# A nanobody against a Dictyoglomus DUF4388 protein

A glutamate sits on a β-strand among isoleucines and a leucine, placing a negative charge in otherwise oily surroundings. It belongs to our target, a DUF4388 domain-containing protein from Dictyoglomus, and the binder is a nanobody (VHH). Every structure here is modeled, so read each effect on binding as a prediction rather than a measurement.

Target sequence: MFLEGKLEALDFITLISFLTYSNKTGILEISINHNEGLIFIYNGEVYNVYYNKRWGKDALFEIVLYEYIDFCFIEGNYKVERKIWDRSEKIILELLKDYDERKALELCSVNV

Starting nanobody: EVQLVESGGGLVQAGGSLRLSCVASGIILDGNINAWYRQPPGNERDWVATIKDDVTVYADSVKGRFTVSRDNAKNTLYLQMNSLEPEDTATYYCWDLRNKIWGQGTLVTVSS

Backbone model:
């Protein structure tokens, strides 16, 4: 399967949730302005992420700080070192919580 | 006019080696996610390898036999293919994620 698009951060988190719930295996390649990253998914589990010369869970949280993310999902069986040991449902809840907290702060700052 | 042009394909016996090249014009590859894909006769396009900065990842079927690299001074992506098998017979395509562009492909035929 080959799927591509551009998504606002909340919709991108929803895409990750769909890929995990559907037990997909593949690479989710992403592009943000001038930088690109890789999200590795095996049998519905996000098990490593590379972005901005960093690996692991922190790289994933950095990606979703951006308003829009270009992506390409490529189905296939890939092998890289596992660096994320949390269950994907927990990671998704943390991503959503982080997104909600950031949006609440933006509303409180009222600075546009 | 943005182009990716593959070369280096041909006929080779099983166990042999080939090196594919993909020359980019109109875009700069440095910093981008680039990938090799292949399309076996009568089948869908399959992912082979991806490179971003110093990170390389490979499909299980080619890991240990294929090496992706990039020469930024020559604006060229490479695929070194060793220990070739008949199952590696396919048209090989290069891909640039940032510009969402494919090359025209180069045919690799591996005979037993």
């Amino acid at each position: 399967m080959f799927l591509e698009g551009k998504l606002e951060a909340l919709d991108f988190i929803t895409l990750i949730s769909f890929l995990t719930y559907s037990n997909k295996t593949g690479i989710l390649e992403i592009s943000i302005n001038h930088n690109e990253g890789l999200i590795f998914i095996y049998n519905g589990e996000v098990y490593n992420v590379y972005y901005n010369k960093r690996w692991g869970k922190d790289a994933l949280f950095e990606i979703v700080l951006y308003e829009y993310i270009d992506f390409c999902f490529i189905e296939g069986n890939y092998k890289v070192e596992r660096k994320i040991w949390d269950r994907s449902e927990k990671i998704i809840l943390e991503l959503l919580k982080d997104y909600d907290e950031r949006k609440a702060l933006e509303l409180c700052s009222v600075n546009v | 006019e943005v182009q990716l042009v593959e070369s280096g394909g041909g006929l080779v016996q099983a166990g042999g080696s080939l090196r594919l090249s993909c020359v980019a014009s109109g875009i700069i590859l440095d910093g981008n996610i680039n990938a090799w894909y292949r399309q076996p006769p009568g089948n869908e396009r399959d992912w082979v390898a991806t490179i971003k900065d110093d990170v390389t990842v490979y499909a299980d079927s080619v890991k240990g036999r294929f090496t992706v690299s990039r020469d930024n001074a020559k604006n060229t992506l490479y695929l070194q293919m060793n220990s070739l098998e008949p199952e590696d017979t396919a048209t090989y395509y290069c891909w640039d994620l940032r510009n969402k562009i494919w090359g025209q492909g180069t045919l690799v035929t591996v005979s037993s």

Numbering is sequential along each chain, not by an antibody scheme. All substitutions are in the binder, and each round builds on the running best and is compared with it.

## The CDR2 and CDR3 loops

Round 1 tries V55T in CDR2, which on this prediction would make binding weaker. Threonine swaps a methyl for a hydroxyl, but neither design settles into a reliable pose, so contacts cannot explain the result.

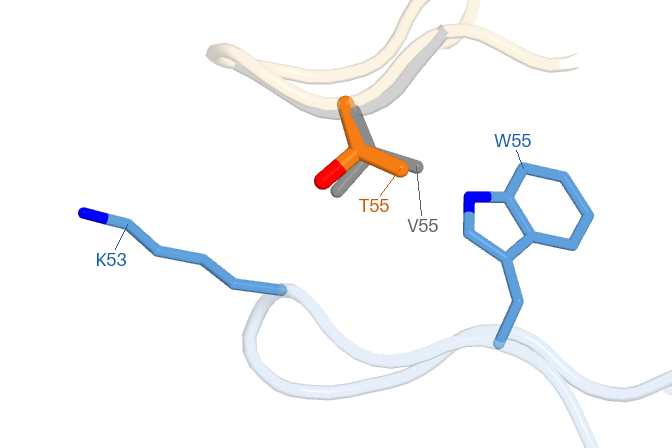
V55T near target K53 and W55, with the old binder laid onto the new pose, the old side chain gray, the new one orange and target residues blue. Throughout, dashed lines are the polar contacts of just the one model drawn; the description keeps to bonds found in a majority of the models.

In round 2, modeling D53R+R98S destabilizes the complex. One substitution reverses a CDR2 charge and the other removes a CDR3 charge. The pose is still uncertain, and the starting design remains the running best.

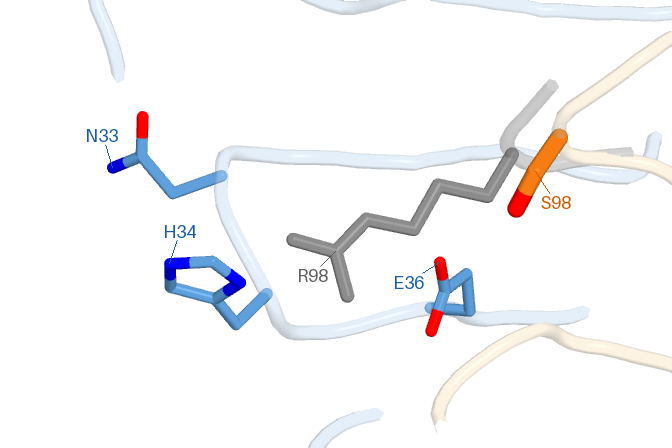
R98S near target N33, H34 and E36.

## CDR2 against the target's strands

Round 3, T50I, is a predicted gain for binding and is carried forward. The model now has a credible pose, with binder I50 resting against target I27. Replacing a hydroxyl with hydrocarbon plausibly suits this nonpolar neighbor.

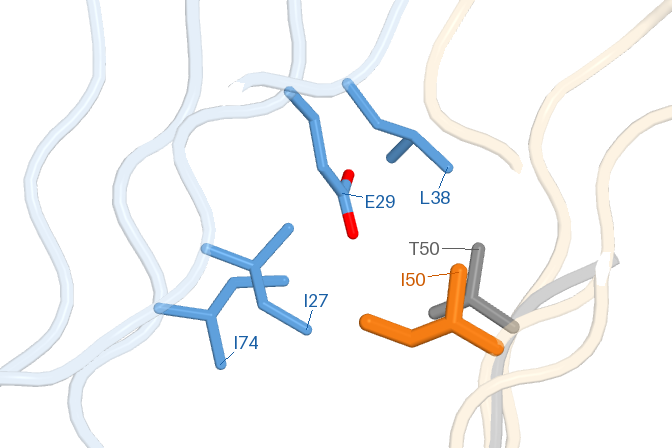
T50I with target I27, E29, L38 and I74.

Round 4 tries I50F+Y58H, which the model expects to weaken binding. Binder F50 leaves target I27 for L38, F40 and W55, while H58 loses the tyrosine's faint contact with the target's N77–K79 loop. The pose shifts, and binder K52 comes away from target E36 and Y50. The phenyl ring may be too bulky, though this pair cannot isolate it.

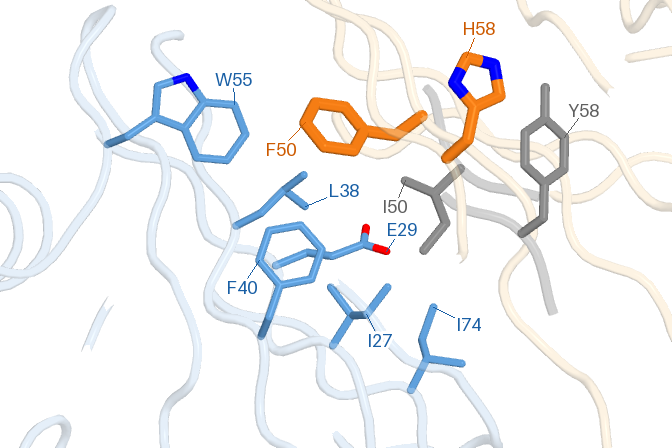
I50F+Y58H, with target I27, E29, L38, F40, W55 and I74.

In round 5, K52L stabilizes the modeled complex and joins the running best. Leucine keeps the lysine's contacts with target E36 and Y50 and adds G37 and L38. This closer nonpolar fit apparently outweighs a lost hydrogen bond between the binder's R98 backbone and target E36.

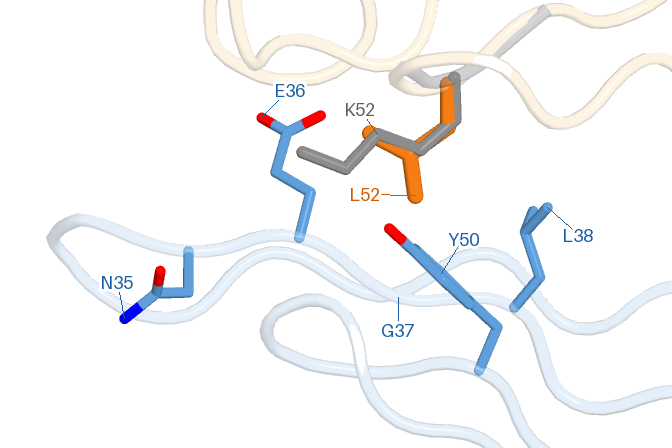
K52L with target N35, E36, G37, L38 and Y50.

Round 6, I50P+Y58L, is a predicted loss. Proline still meets target I27, and leucine grazes target N77 and Y78 as tyrosine did. The contacts offer no explanation, although proline could strain the binder's backbone.

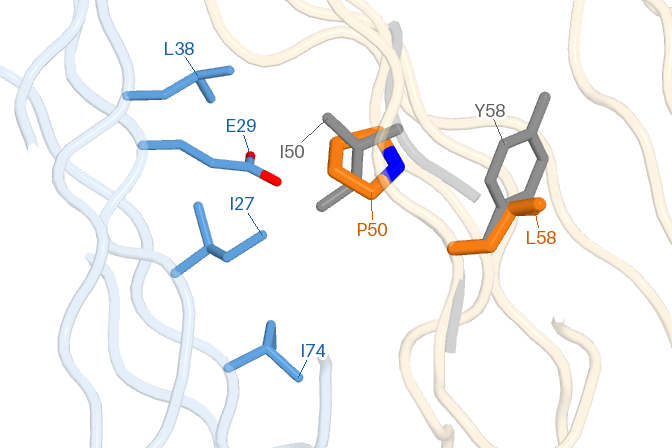
I50P+Y58L, with target I27, E29, L38 and I74.

## CDR1 and CDR3 around target E29 and E36

Round 7 tries G31S+I33V in CDR1, which on this prediction would strengthen binding, so both are kept. Local contacts hold steady: binder position 31 skims target E36, and position 33 lies against E29, E36 and L38, with a backbone hydrogen bond to E36. Elsewhere, binder W47 reaches target G76, W95 hydrogen-bonds to target E29, and K100 to the target's G5 backbone. The nanobody may seat better overall, but neither substitution can claim the credit alone.

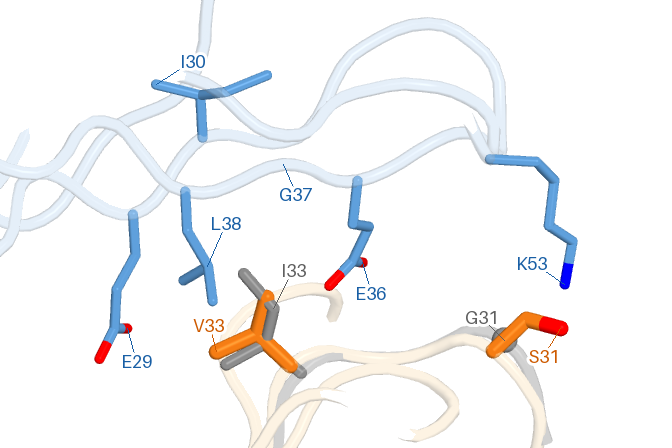
G31S+I33V, with target E29, I30, E36, G37, L38 and K53.

In round 8, L97N in CDR3 leaves the modeled complex about as stable, and leucine stays. Asparagine trades packing against target E29, I30 and S31 for a hydrogen bond to E36, which may offset both that loss and some others farther away.

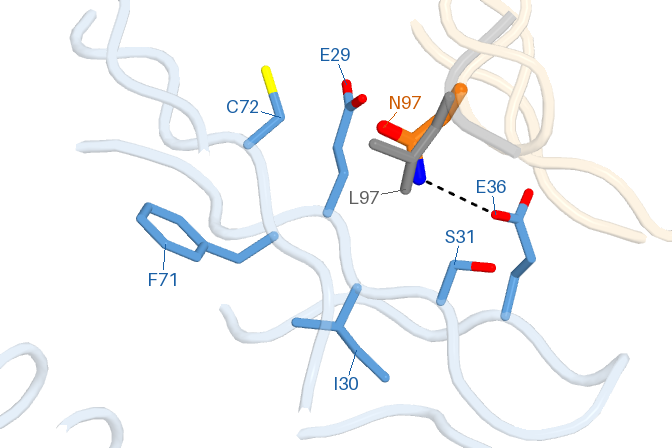
L97N with target E29, I30, S31, E36, F71 and C72.

Round 9, L97V, is a large predicted loss. Valine reaches only target E29, and binder W47 and V57 lose target G76 and Y78, respectively. Leucine and asparagine both branch one carbon farther from the backbone, so valine may be too short to pack fully while offering no hydrogen bond in return.

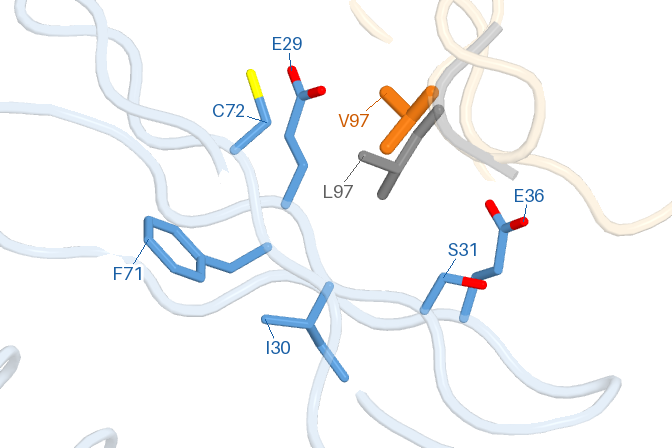
L97V with target E29, I30, S31, E36, F71 and C72.

## The patch around target L38

Round 10 tries I50K, which is expected to weaken binding. Isoleucine by now touches target I27 and L38; lysine keeps I27, loses L38 and forms a salt bridge with E29. Pulling two charges partly out of water probably costs more than their pairing repays.

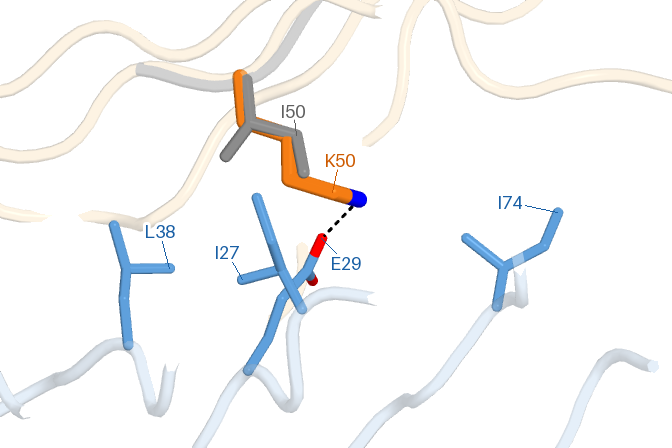
I50K with target I27, E29, L38 and I74.

In round 11, L29S+I50V stabilizes the modeled complex, and both carry forward. Binder V50 keeps target L38 but releases I27, and S29 brushes target H34 where leucine had no lasting contact. Binder V33 loses target E29 and E36, while N32 gains a hydrogen bond to target E36, D60 a salt bridge to target K79, and W95 packing against target F2. The benefit may come from this rearrangement and cannot be assigned to either substitution.

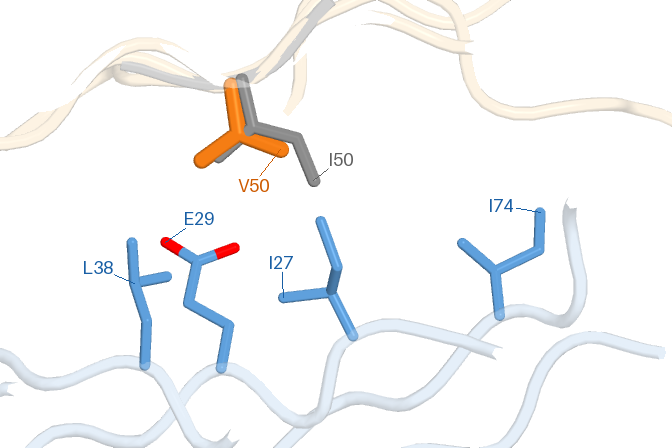
I50V with target I27, E29, L38 and I74.

Round 12, L52F+V55K, is a large predicted loss. Binder F52 exchanges target E36 and G37 for F40 and W55, while K55 keeps target W55 but loses Y50. Binder W47, V50 and V57 also lose nonpolar contacts. Extra bulk, a charge beside aromatic rings, or both may disturb the fit.

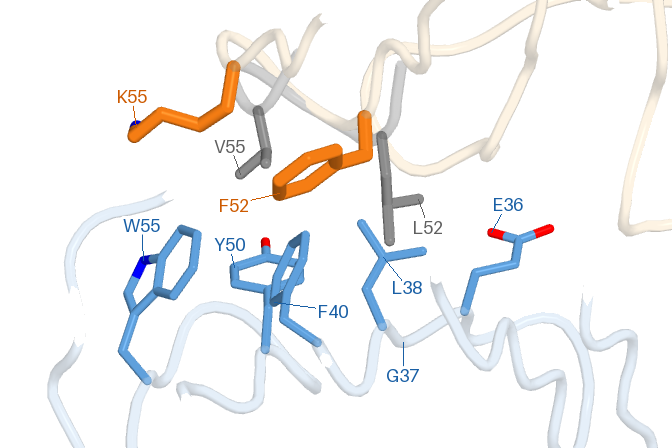
L52F+V55K, with target E36, G37, L38, F40, Y50 and W55.

Round 13 tries V50E, which on this prediction would weaken binding. Glutamate abandons target L38 and sits against E29, where the like charges probably repel. The binder D60 salt bridge to target K79 also goes. With lysine faring poorly too, this position seems to prefer an uncharged side chain.

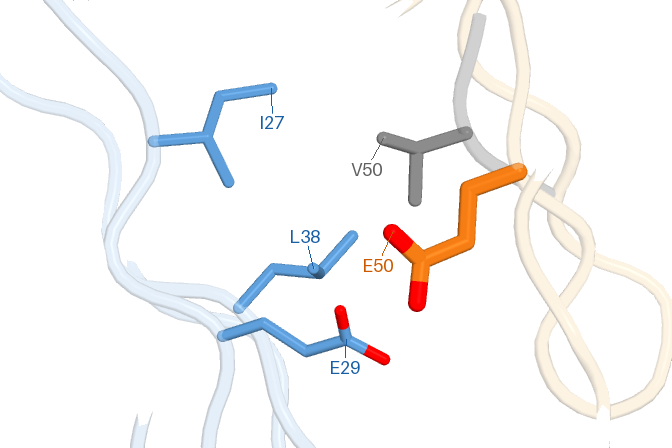
V50E with target I27, E29 and L38.

## The rim of the interface

In round 14, Y58I leaves the modeled complex essentially unaffected, and tyrosine stays. Tyrosine only grazes target N77 and Y78, and isoleucine only Y78, so there seems little to lose.

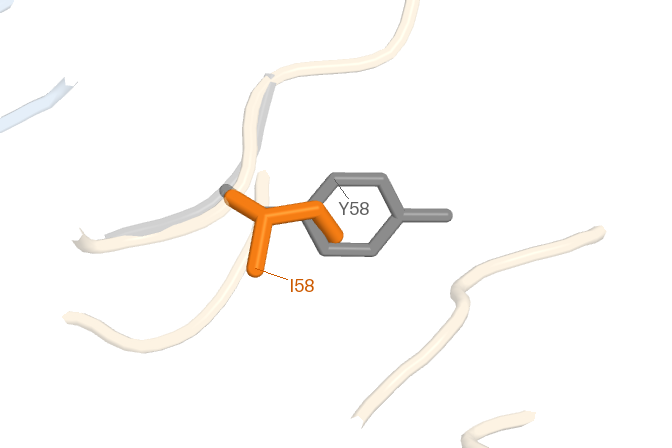
Y58I, with no target residue close enough to draw.

Round 15, Y58W, is a predicted loss. The larger ring makes only glancing contact with target N77, Y78 and K79, and binder D60 loses its salt bridge to K79. Tryptophan may unsettle that neighboring pair without adding useful packing.

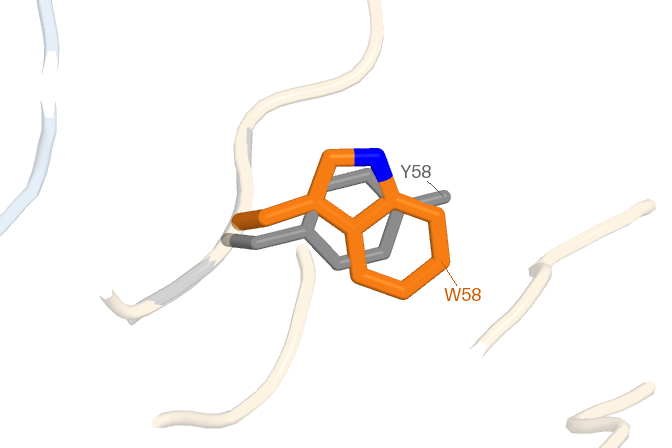
Y58W, with no target residue close enough to draw.

Round 16 tries N32Q in CDR1, which is predicted to make little difference and is not kept. Asparagine packs against target E36 and hydrogen-bonds to it, whereas the longer glutamine hardly reaches it. That bond therefore appears dispensable.

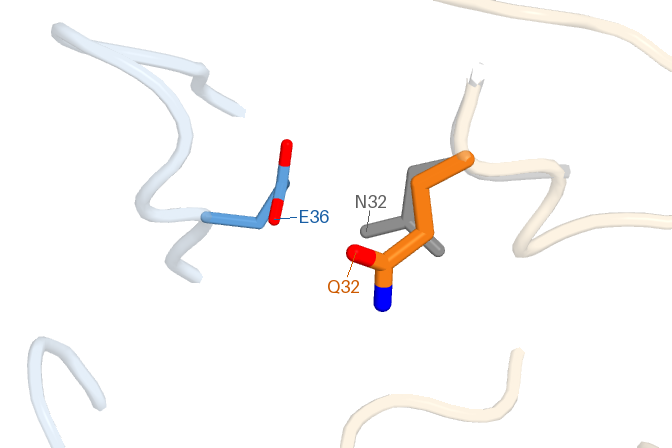
N32Q with target E36.

## The whole interface

The best design overall comes from round 11 and carries L29S+G31S+I33V+T50V+K52L. It is predicted to bind far better than the start, with a confidently modeled interface.

Final nanobody: EVQLVESGGGLVQAGGSLRLSCVASGIISDSNVNAWYRQPPGNERDWVAVILDDVTVYADSVKGRFTVSRDNAKNTLYLQMNSLEPEDTATYYCWDLRNKIWGQGTLVTVSS

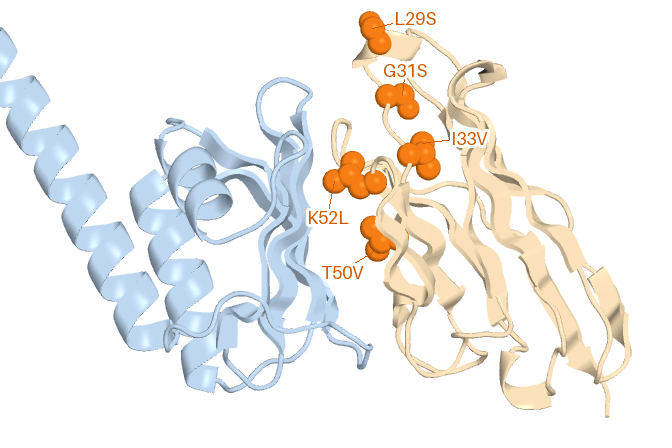
The final complex, with the target pale blue, the binder pale orange and side chains that differ from the start as orange spheres.

The predictions favor a binder that covers the target's strands with well-fitted nonpolar side chains. Binder position 50 suits valine or isoleucine near target L38, and position 52 suits leucine between target E36, L38 and Y50. Binder V55 and V57 extend this surface to target W55, F40 and I27, and L97 covers target E29–S31. Binder aromatics Y37, W95 and W102 gather around target F2, while W47 meets target I27, I74 and Y78.

Polar partners complete the modeled interface. Binder N34 hydrogen-bonds to target E29, and binder D53, D60, R98 and K100 form salt bridges with target K53, K79, E36 and D70, respectively. Binder positions 32, 58 and 97 tolerate glutamine, isoleucine and asparagine, in that order.

The predictions argue against either charge at binder position 50, valine at 97 and tryptophan at 58. Phenylalanine at 50 or 52, proline at 50 and lysine at 55 also warrant caution, though each was tried only alongside another substitution.